Interviewer: The target is the phage gp6-like head-tail connector protein from Sporomusaceae.

Target sequence: MAILTDQEAADLLNYESAEEMPGKVTSIFLPAVNEYLKSATGKDWGTTTETYTAIDPVAKMAAGILLARWFEGTEEVGKATGLGITGLIAQLGAKYQQELQA

Starting minibinder sequence: MSEKRKRILEKANEFLELFIADSKDEQRRKAAELMAKEFPIVFGEVSEEMLERILEFIKKVFNEVKEELEEEIREGMEELLEEMLEILKEED

Computed backbone of the complex, before any changes:
């Protein structure tokens, strides 16, 4: 699952609907955002379960910022380093570690 | 980076520190320090149009969770968001 819905991404990138977004956003950027945050924190933040049905708002913020940077070309896709969201990633990582210890 | 963007960045860092301070977690305080060092890159590189979209996006995410925060922290965070958007709309 994606951390951001197609409509949330469309709203962020200023498209009227998800269907107007370029295929690169829906097919490449959105999945890559999920994988980047999963790799950086150890948790798949786009997954819900029977117990946890909502996406973490900090994960949404990190994903939205990363998507916006990639969309405007301020960081090349494939060289995603997390600059600009390292603090959010650290918070998500700490939150996940607390979940594991509970 | 422009003076307008520097003012917005200062408010964004205060916003994040309030969001993290609610927990009193030392690890989360260190995360805020890291973000303060890296937000200039994001806020200095995107267009003003995209910056407005990012701020509106953050506002929507905040509205989903604001009732879970302590009242004083919530009110401070709401004020900071509105200040950032007001600064962005100023004419240079």
């Amino acid at each position: 699952m994606a951390i951001l819905t197609d409509q949330e991404a469309a709203d962020l990138l200023n498209y009227e609907s998800a269907e107007e977004m370029p295929g690169k956003v829906t097919s490449i950027f959105l999945p890559a955002v999920n994988e980047y945050l999963k790799s950086a924190t150890g948790k798949d933040w786009g997954t819900t379960t029977e117990t946890y049905t909502a996406i973490d708002p900090v994960a949404k913020m990190a994903a939205g910022i990363l998507l916006a940077r990639w969309f405007e070309g301020t960081e090349e896709v494939g060289k995603a380093t997390g600059l600009g969201i390292t603090g959010l990633i650290a918070q998500l990582g700490a939150k996940y570690q607390q979940e594991l210890q509970a | 980076m422009s003076e307008k963007r520097k003012r917005i960045l200062e408010k964004a860092n205060e916003f994040l520190e309030l969001f993290i301070a609610d927990s009193k977690d030392e690890q989360r305080r260190k995360a805020a320090e890291l973000m303060a060092k890296e937000f200039p890159i994001v806020f200095g590189e995107v267009s003003e149009e995209m910056l407005e979209r990012i701020l509106e996006f953050i506002k929507k995410v905040f509205n989903e969770v604001k009732e879970e925060l302590e009242e004083e922290i919530r009110e401070g965070m709401e004020e900071l968001l509105e200040e950032m958007l007001e600064i962005l709309k100023e004419e240079d």

Designer: Every binding outcome here comes from scoring the interface of a predicted structure, so both structures and outcomes are computed, not measured.

Interviewer: The first trial is I20V, in the binder's first helix. What does I20 touch?

Designer: Nothing on the target consistently. The mutation is predicted to be neutral. Valine makes no lasting contact either, so the lost methyl group probably matters little. The starting sequence remains the working design.

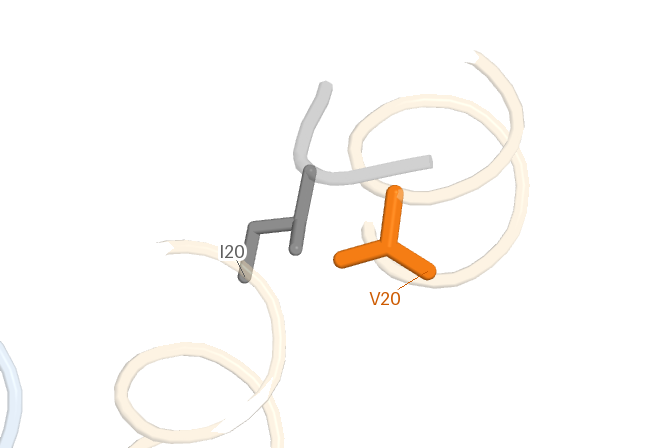
I20V, with no target residue near enough to draw; close-ups show the old side chain in gray, the new in orange and target residues in blue. The close-ups each come from a single predicted structure, whose polar contacts are dashed; the description keeps to bonds found in a majority of the models.

Interviewer: What about F39Y+M50I+R53K?

Designer: Binder F39 has no regular partner, M50 rests against target A68, F71 and E72, and R53 against target L12 and N14. The predicted effect is strongly negative. No reliable bound arrangement emerges, so the loss cannot be traced to one mutation.

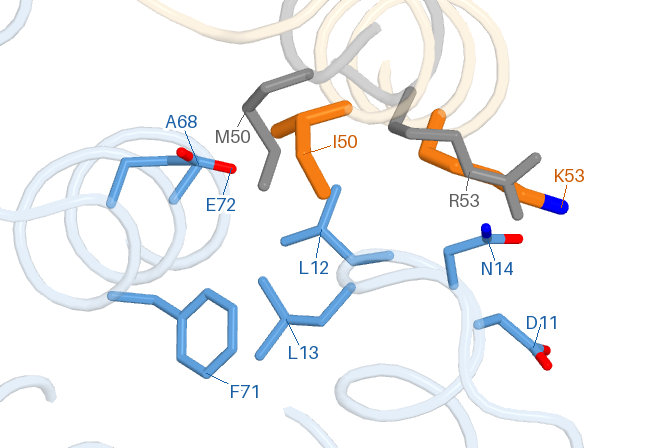
M50I and R53K with target L12, N14, A68, F71 and E72.

Interviewer: E38K reverses a charge in the second helix. What happens?

Designer: Binder E38 lies against target G84 and T86, hydrogen-bonding to the latter. The score is essentially unchanged. Lysine finds no partner and the binder repositions: its A31 and M35 leave target G87, while its F15 and F19 reach target M61. The new contacts may offset those lost. The mutation is not kept.

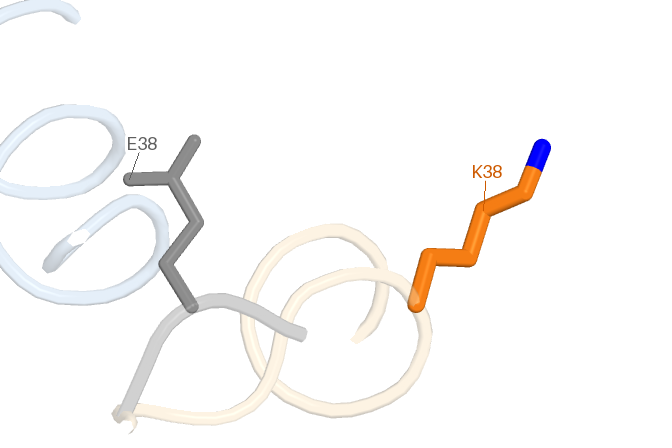
E38K, with the old binder overlaid on the new pose and no target residue close enough to show.

Interviewer: And V65I, in the third helix?

Designer: Binder V65 sits against target P57. The modelled interaction is no stronger or weaker. Isoleucine meets the same proline, and its extra carbon apparently adds nothing useful.

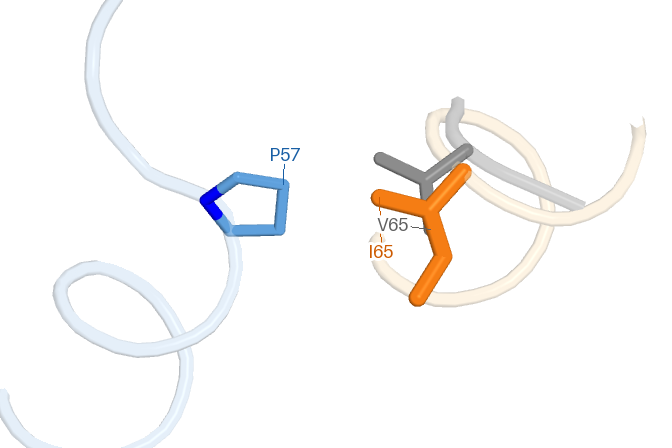
V65I beside target P57.

Interviewer: How does E45D fare?

Designer: Binder E45 forms a salt bridge with target R69. Shortening it is predicted to be neutral. Aspartate keeps the bridge, suggesting that charge matters more than reach here, although binder A31 loses touch with target G87.

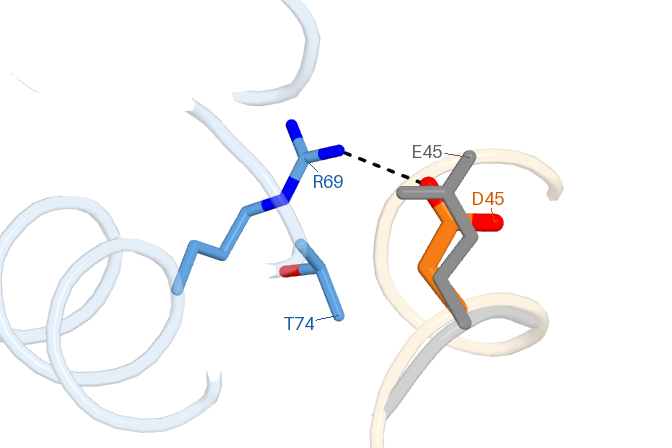
E45D with target R69 and T74.

Interviewer: Next is F19H+S47Y+R53I.

Designer: Binder F19 grazes target Q91, the loop residue S47 hydrogen-bonds to target E72, partly through its backbone, and R53 lies along target L12 and N14. This variant is far inferior by the score, with no dependable docking. Replacing two polar contact residues with larger or greasier ones could be responsible, but the mutations are not separated.

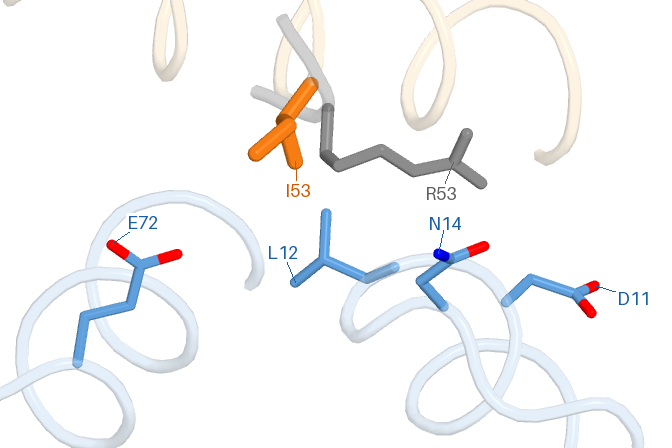
R53I with target D11, L12, N14 and E72.

Interviewer: What does R53K do alone?

Designer: It keeps the positive charge beside target L12 and N14. The modelled interaction gets weaker. Lysine touches target L13 and N14 but leaves L12, and binder F57 loses target M61. Arginine's longer, flat-ended side chain probably fits better. This may explain part of the earlier loss with F39Y+M50I+R53K.

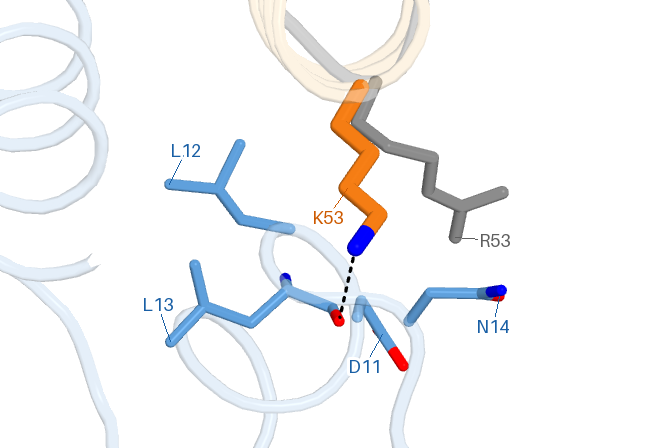
R53K with target D11, L12, L13 and N14.

Interviewer: Then M35H, back in the second helix?

Designer: Binder M35 covers target G87 and L88. The predicted effect is negligible. Histidine covers both too, while binder A31 slips off target G87. In this pose, the position seems to tolerate a more polar side chain.

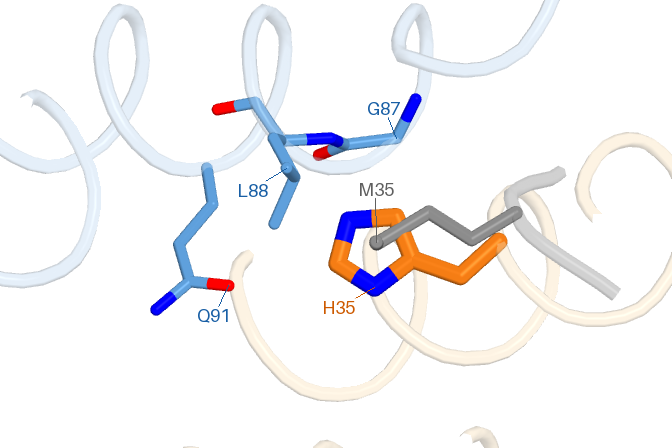
M35H with target G87, L88 and Q91.

Interviewer: What comes of Q27D?

Designer: Binder Q27, early in the second helix, touches target A94. The variant is far superior by the score and becomes the working design. The binder settles differently, with D27 against target K43 and W45. Its A31 and M35 leave the target's G87 region, its F15 gains target M61, and its F19 gains target P57 and M61.

Aspartate's negative charge plausibly suits the nearby lysine and favors this placement. E38K also brings the phenylalanines to M61 without a gain, so those contacts alone probably do not explain it.

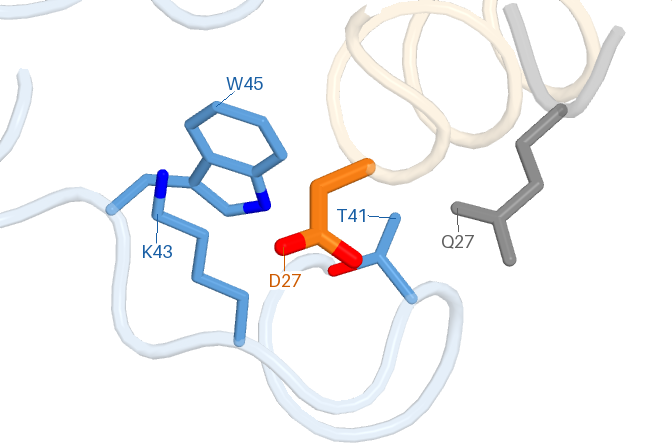
Q27D with target T41, K43 and W45, the old binder overlaid on the new pose.

Interviewer: From that working design, what does D27A+S47T+F57L do?

Designer: Binder D27 touches target K43 and W45, S47 bonds to target E72, and F57 nestles among target L4, L12, K60, M61 and G64. The combination is predicted to be highly deleterious, and the model cannot place the binder with confidence. Separate attachment points change together, so the share of each is unknown.

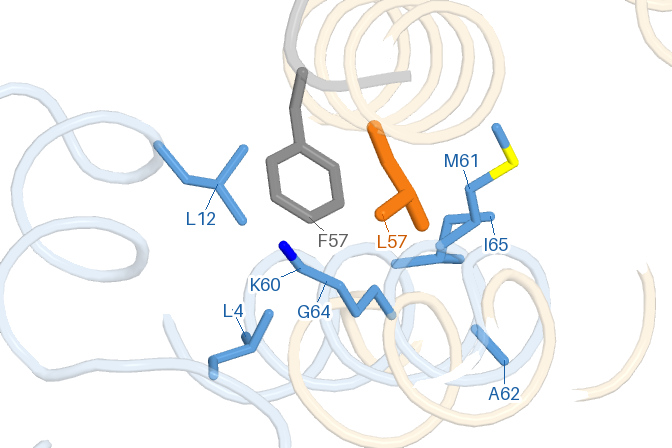
F57L overlaid on the earlier design's pose, with target L4, L12, K60, M61 and G64.

Interviewer: How about F15I+V46I+V61I?

Designer: Binder F15 touches target M61, V46 brushes target R69 and E72, and V61 meets target P57, K60 and M61. The score hardly moves. Binder I15 loses its contact, I46 only skims target E72, and I61 keeps the same partners. Unless the effects cancel, the ring at position 15 looks dispensable. None of these is kept.

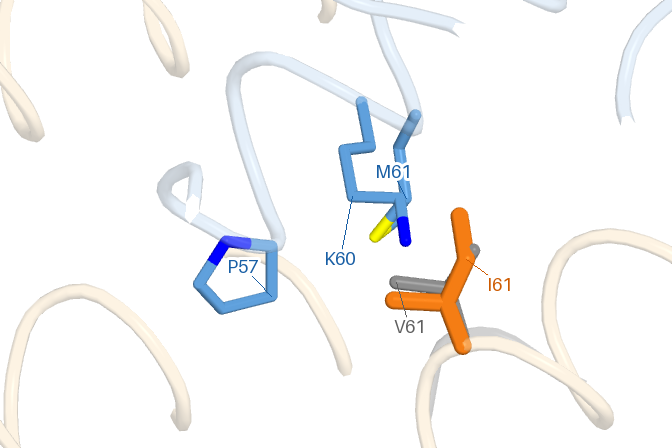
V61I with target P57, K60 and M61.

Interviewer: D27W+R28L+A32I makes the second helix more hydrophobic. With what result?

Designer: Binder D27 adjoins target K43 and W45, R28 leans on target V58 and forms a salt bridge with target D56, and A32 just reaches V58. The predicted effect is negative. Binder W27 retains its neighbors, L28 meets target I55 and V58, and I32 presses on V58, but the salt bridge is gone. Binder F19 and F57 also lose target P57 and M61, respectively. Added nonpolar surface seemingly cannot replace the matched charges, though no mutation is isolated.

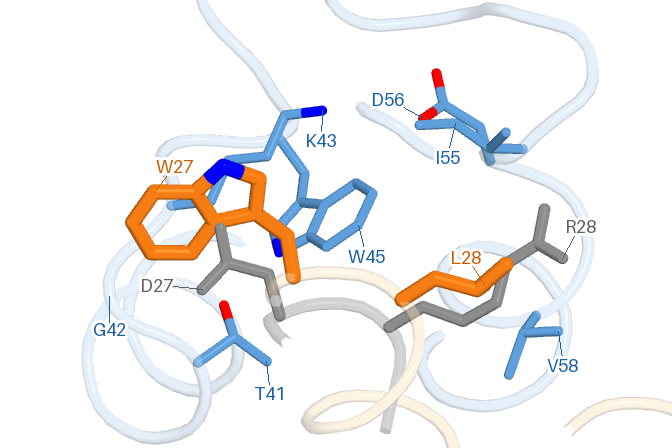
D27W and R28L with target K43, W45, I55, D56 and V58.

Interviewer: And F19W+K30E+I41V?

Designer: Binder F19 lies across target P57, V58 and M61, K30 touches target T41, and I41 touches target R69. This variant is inferior by the score. Binder W19 and V41 keep those partners, while E30 nearly loses target T41. Such small contact changes do not clearly explain the decline.

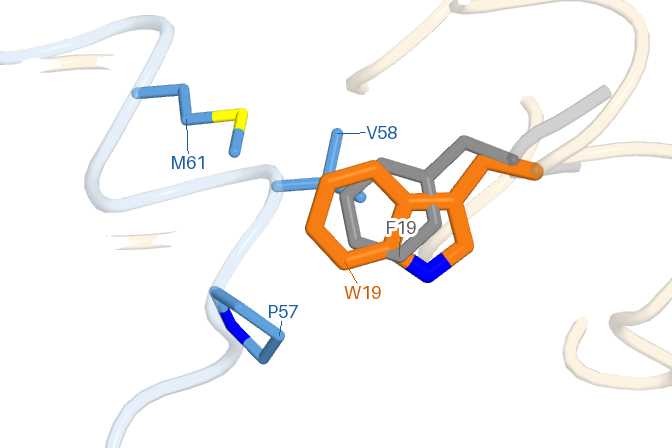
F19W with target P57, V58 and M61.

Interviewer: What if the only mutation is F19Y?

Designer: That adds a hydroxyl to the ring lying on target P57, V58 and M61. It is predicted to be deleterious. Tyrosine gains a hydrogen bond to target D56 but gives up M61, and binder R28 loses target V58. The polar bond may draw the ring away from a more valuable hydrophobic fit.

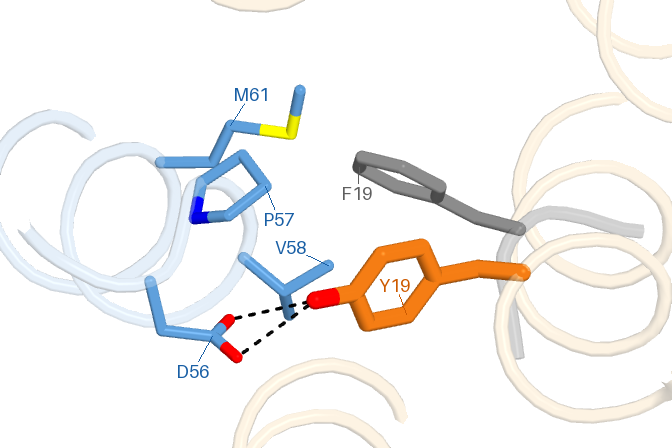
F19Y with target D56, P57, V58 and M61.

Interviewer: What happens with L34V+M35E+E38Q?

Designer: In the current pose, binder L34 rests on target Y36, L37 and A40, and M35 on target M61, A62 and I65. Binder E38 touches target L66 and pairs with target R69. The modelled interaction gets much weaker. The binder moves, its V34 and Q38 lose contact, its E35 ends up at target A90, and its D27 leaves target K43 and W45.

A smaller hydrophobe, a charge facing nonpolar residues and a lost salt bridge could all contribute. The earlier tolerance at positions 35 and 38 belongs to a different pose.

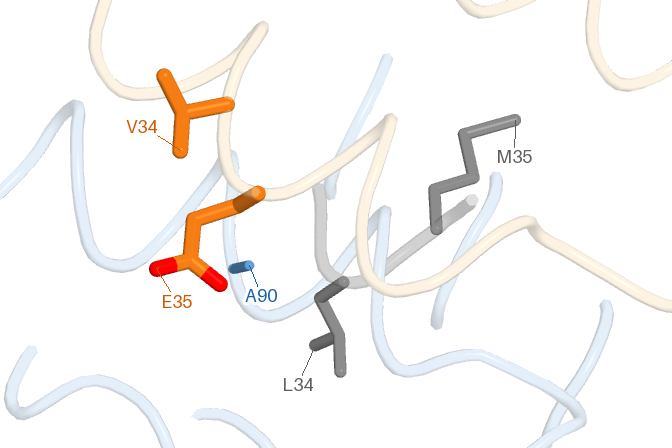
M35E and L34V with target A90, the old binder overlaid on the new pose.

Interviewer: And the single mutation I54V?

Designer: Binder I54 sits against target A68. The predicted effect is neutral. Valine only lightly contacts target L12, I65 and A68, so a snug fit here seems unnecessary. The working design keeps isoleucine.

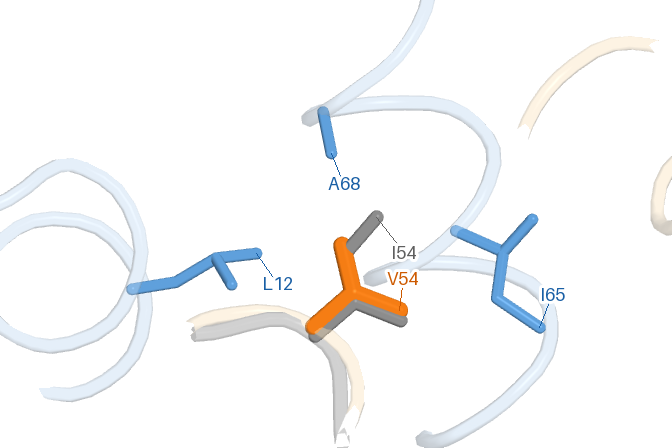
I54V with target L12, I65 and A68.

Interviewer: How does F15I+I54E+F57I turn out?

Designer: Binder F15 touches target M61, I54 touches target A68, and F57 fills the site around target L12 and G64. The variant is greatly inferior by the score and yields no trustworthy complex. Since F15I is tolerated in another combination, suspicion falls on the charge at position 54 and the lost ring at 57, though neither is tested alone.

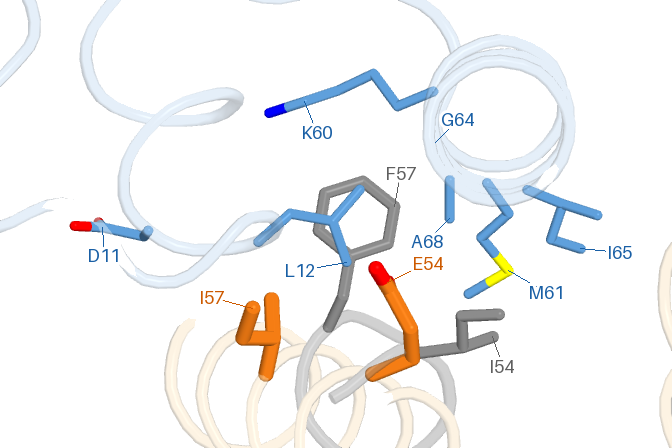
F57I and I54E overlaid on the earlier design's pose, with target L12, K60, M61, G64, I65 and A68.

Interviewer: What about D25W+I54V+V65M?

Designer: Binder D25, in a loop, sits near the like-charged target D56. Binder I54 touches target A68, and V65 touches target P57. The modelled interaction stays about level. Binder W25 has no consistent partner, V54 again makes light contact, and M65 stays on the proline. Binder I58 gains target I65, while F19 loses target P57 and R53 loses a hydrogen bond to target N14. Any relief from charge repulsion may be offset by those losses. The working design is unchanged.

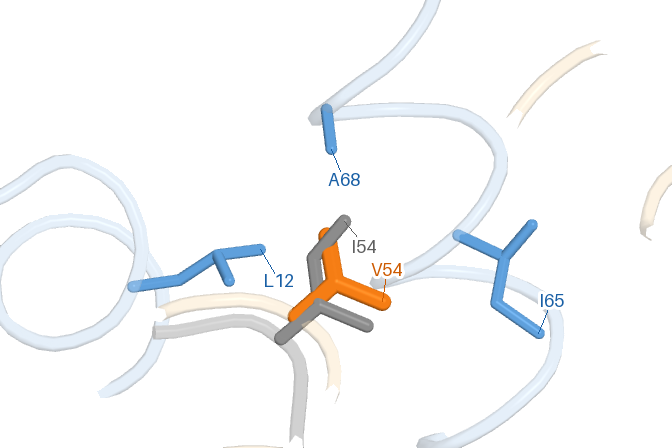
I54V with target L12, I65 and A68.

Interviewer: And M35L+V42T+G76K?

Designer: Binder M35 contacts target M61, A62 and I65, V42 contacts target I65 and R69, and G76, in the fourth helix, has no regular partner. The combination is predicted to be beneficial and becomes the working design. Binder L35 keeps methionine's partners, T42 keeps valine's and adds a hydrogen bond to target R69, and K76 stays off the interface. Binder R28, V46 and I54 gain target P57, R69 and I65, respectively.

Threonine offers a hydroxyl in a valine-like shape, leucine is less flexible than methionine, and lysine favors helices more than glycine does. Any of these could help.

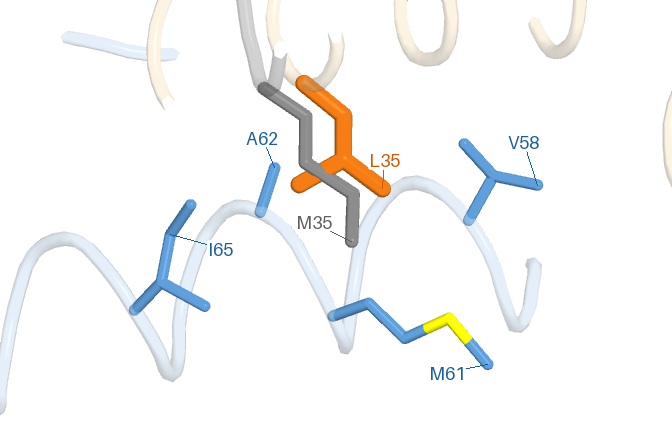
M35L with target V58, M61, A62 and I65.

Interviewer: Which design is best overall?

Designer: The one carrying Q27D+M35L+V42T+G76K. It is far superior to the start by the score, and its predicted interface is confident.

Final sequence: MSEKRKRILEKANEFLELFIADSKDEDRRKAAELLAKEFPITFGEVSEEMLERILEFIKKVFNEVKEELEEEIREKMEELLEEMLEILKEED

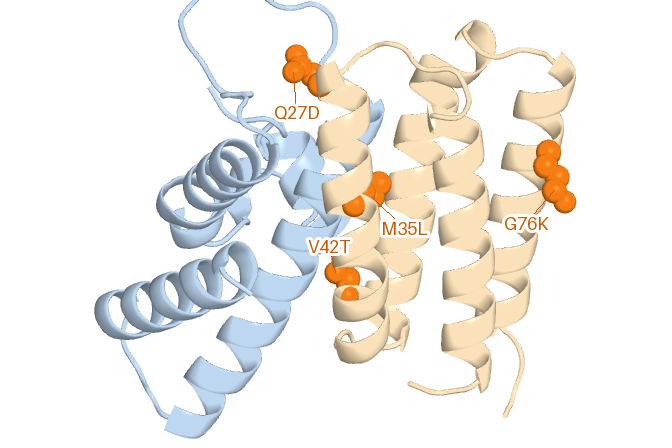
The final complex, with the target pale blue, the binder pale orange and side chains that differ from the start as orange spheres.

Interviewer: So what does this target want from a binder?

Designer: The predictions favor a hydrophobic center bordered by matched charges. At the center, binder F19 covers target P57, V58 and M61, L34 meets target Y36, L37 and A40, and L35 meets target M61, A62 and I65. Binder F57 occupies the site around target L12 and G64, with M50, I54 and V61 supplying nonpolar contacts nearby.

At the border, they favor aspartate at binder position 27, which forms a salt bridge with target K43 in the final model and has the strongest single-mutation support. Binder R28 pairs with target D56, while E38, E45 and the hydroxyl of T42 engage target R69. Binder S47 bonds to target E72, and position 53 prefers arginine beside target L12 and N14.

Modest substitutions look tolerable at binder positions 15, 54, 61 and 65. The predictions argue against tyrosine at 19 and lysine at 53. From combined mutations only, they also discourage charges at 35 or 54, shrinking L34 or F57, and trading the charges at 27 and 28 for hydrophobic bulk.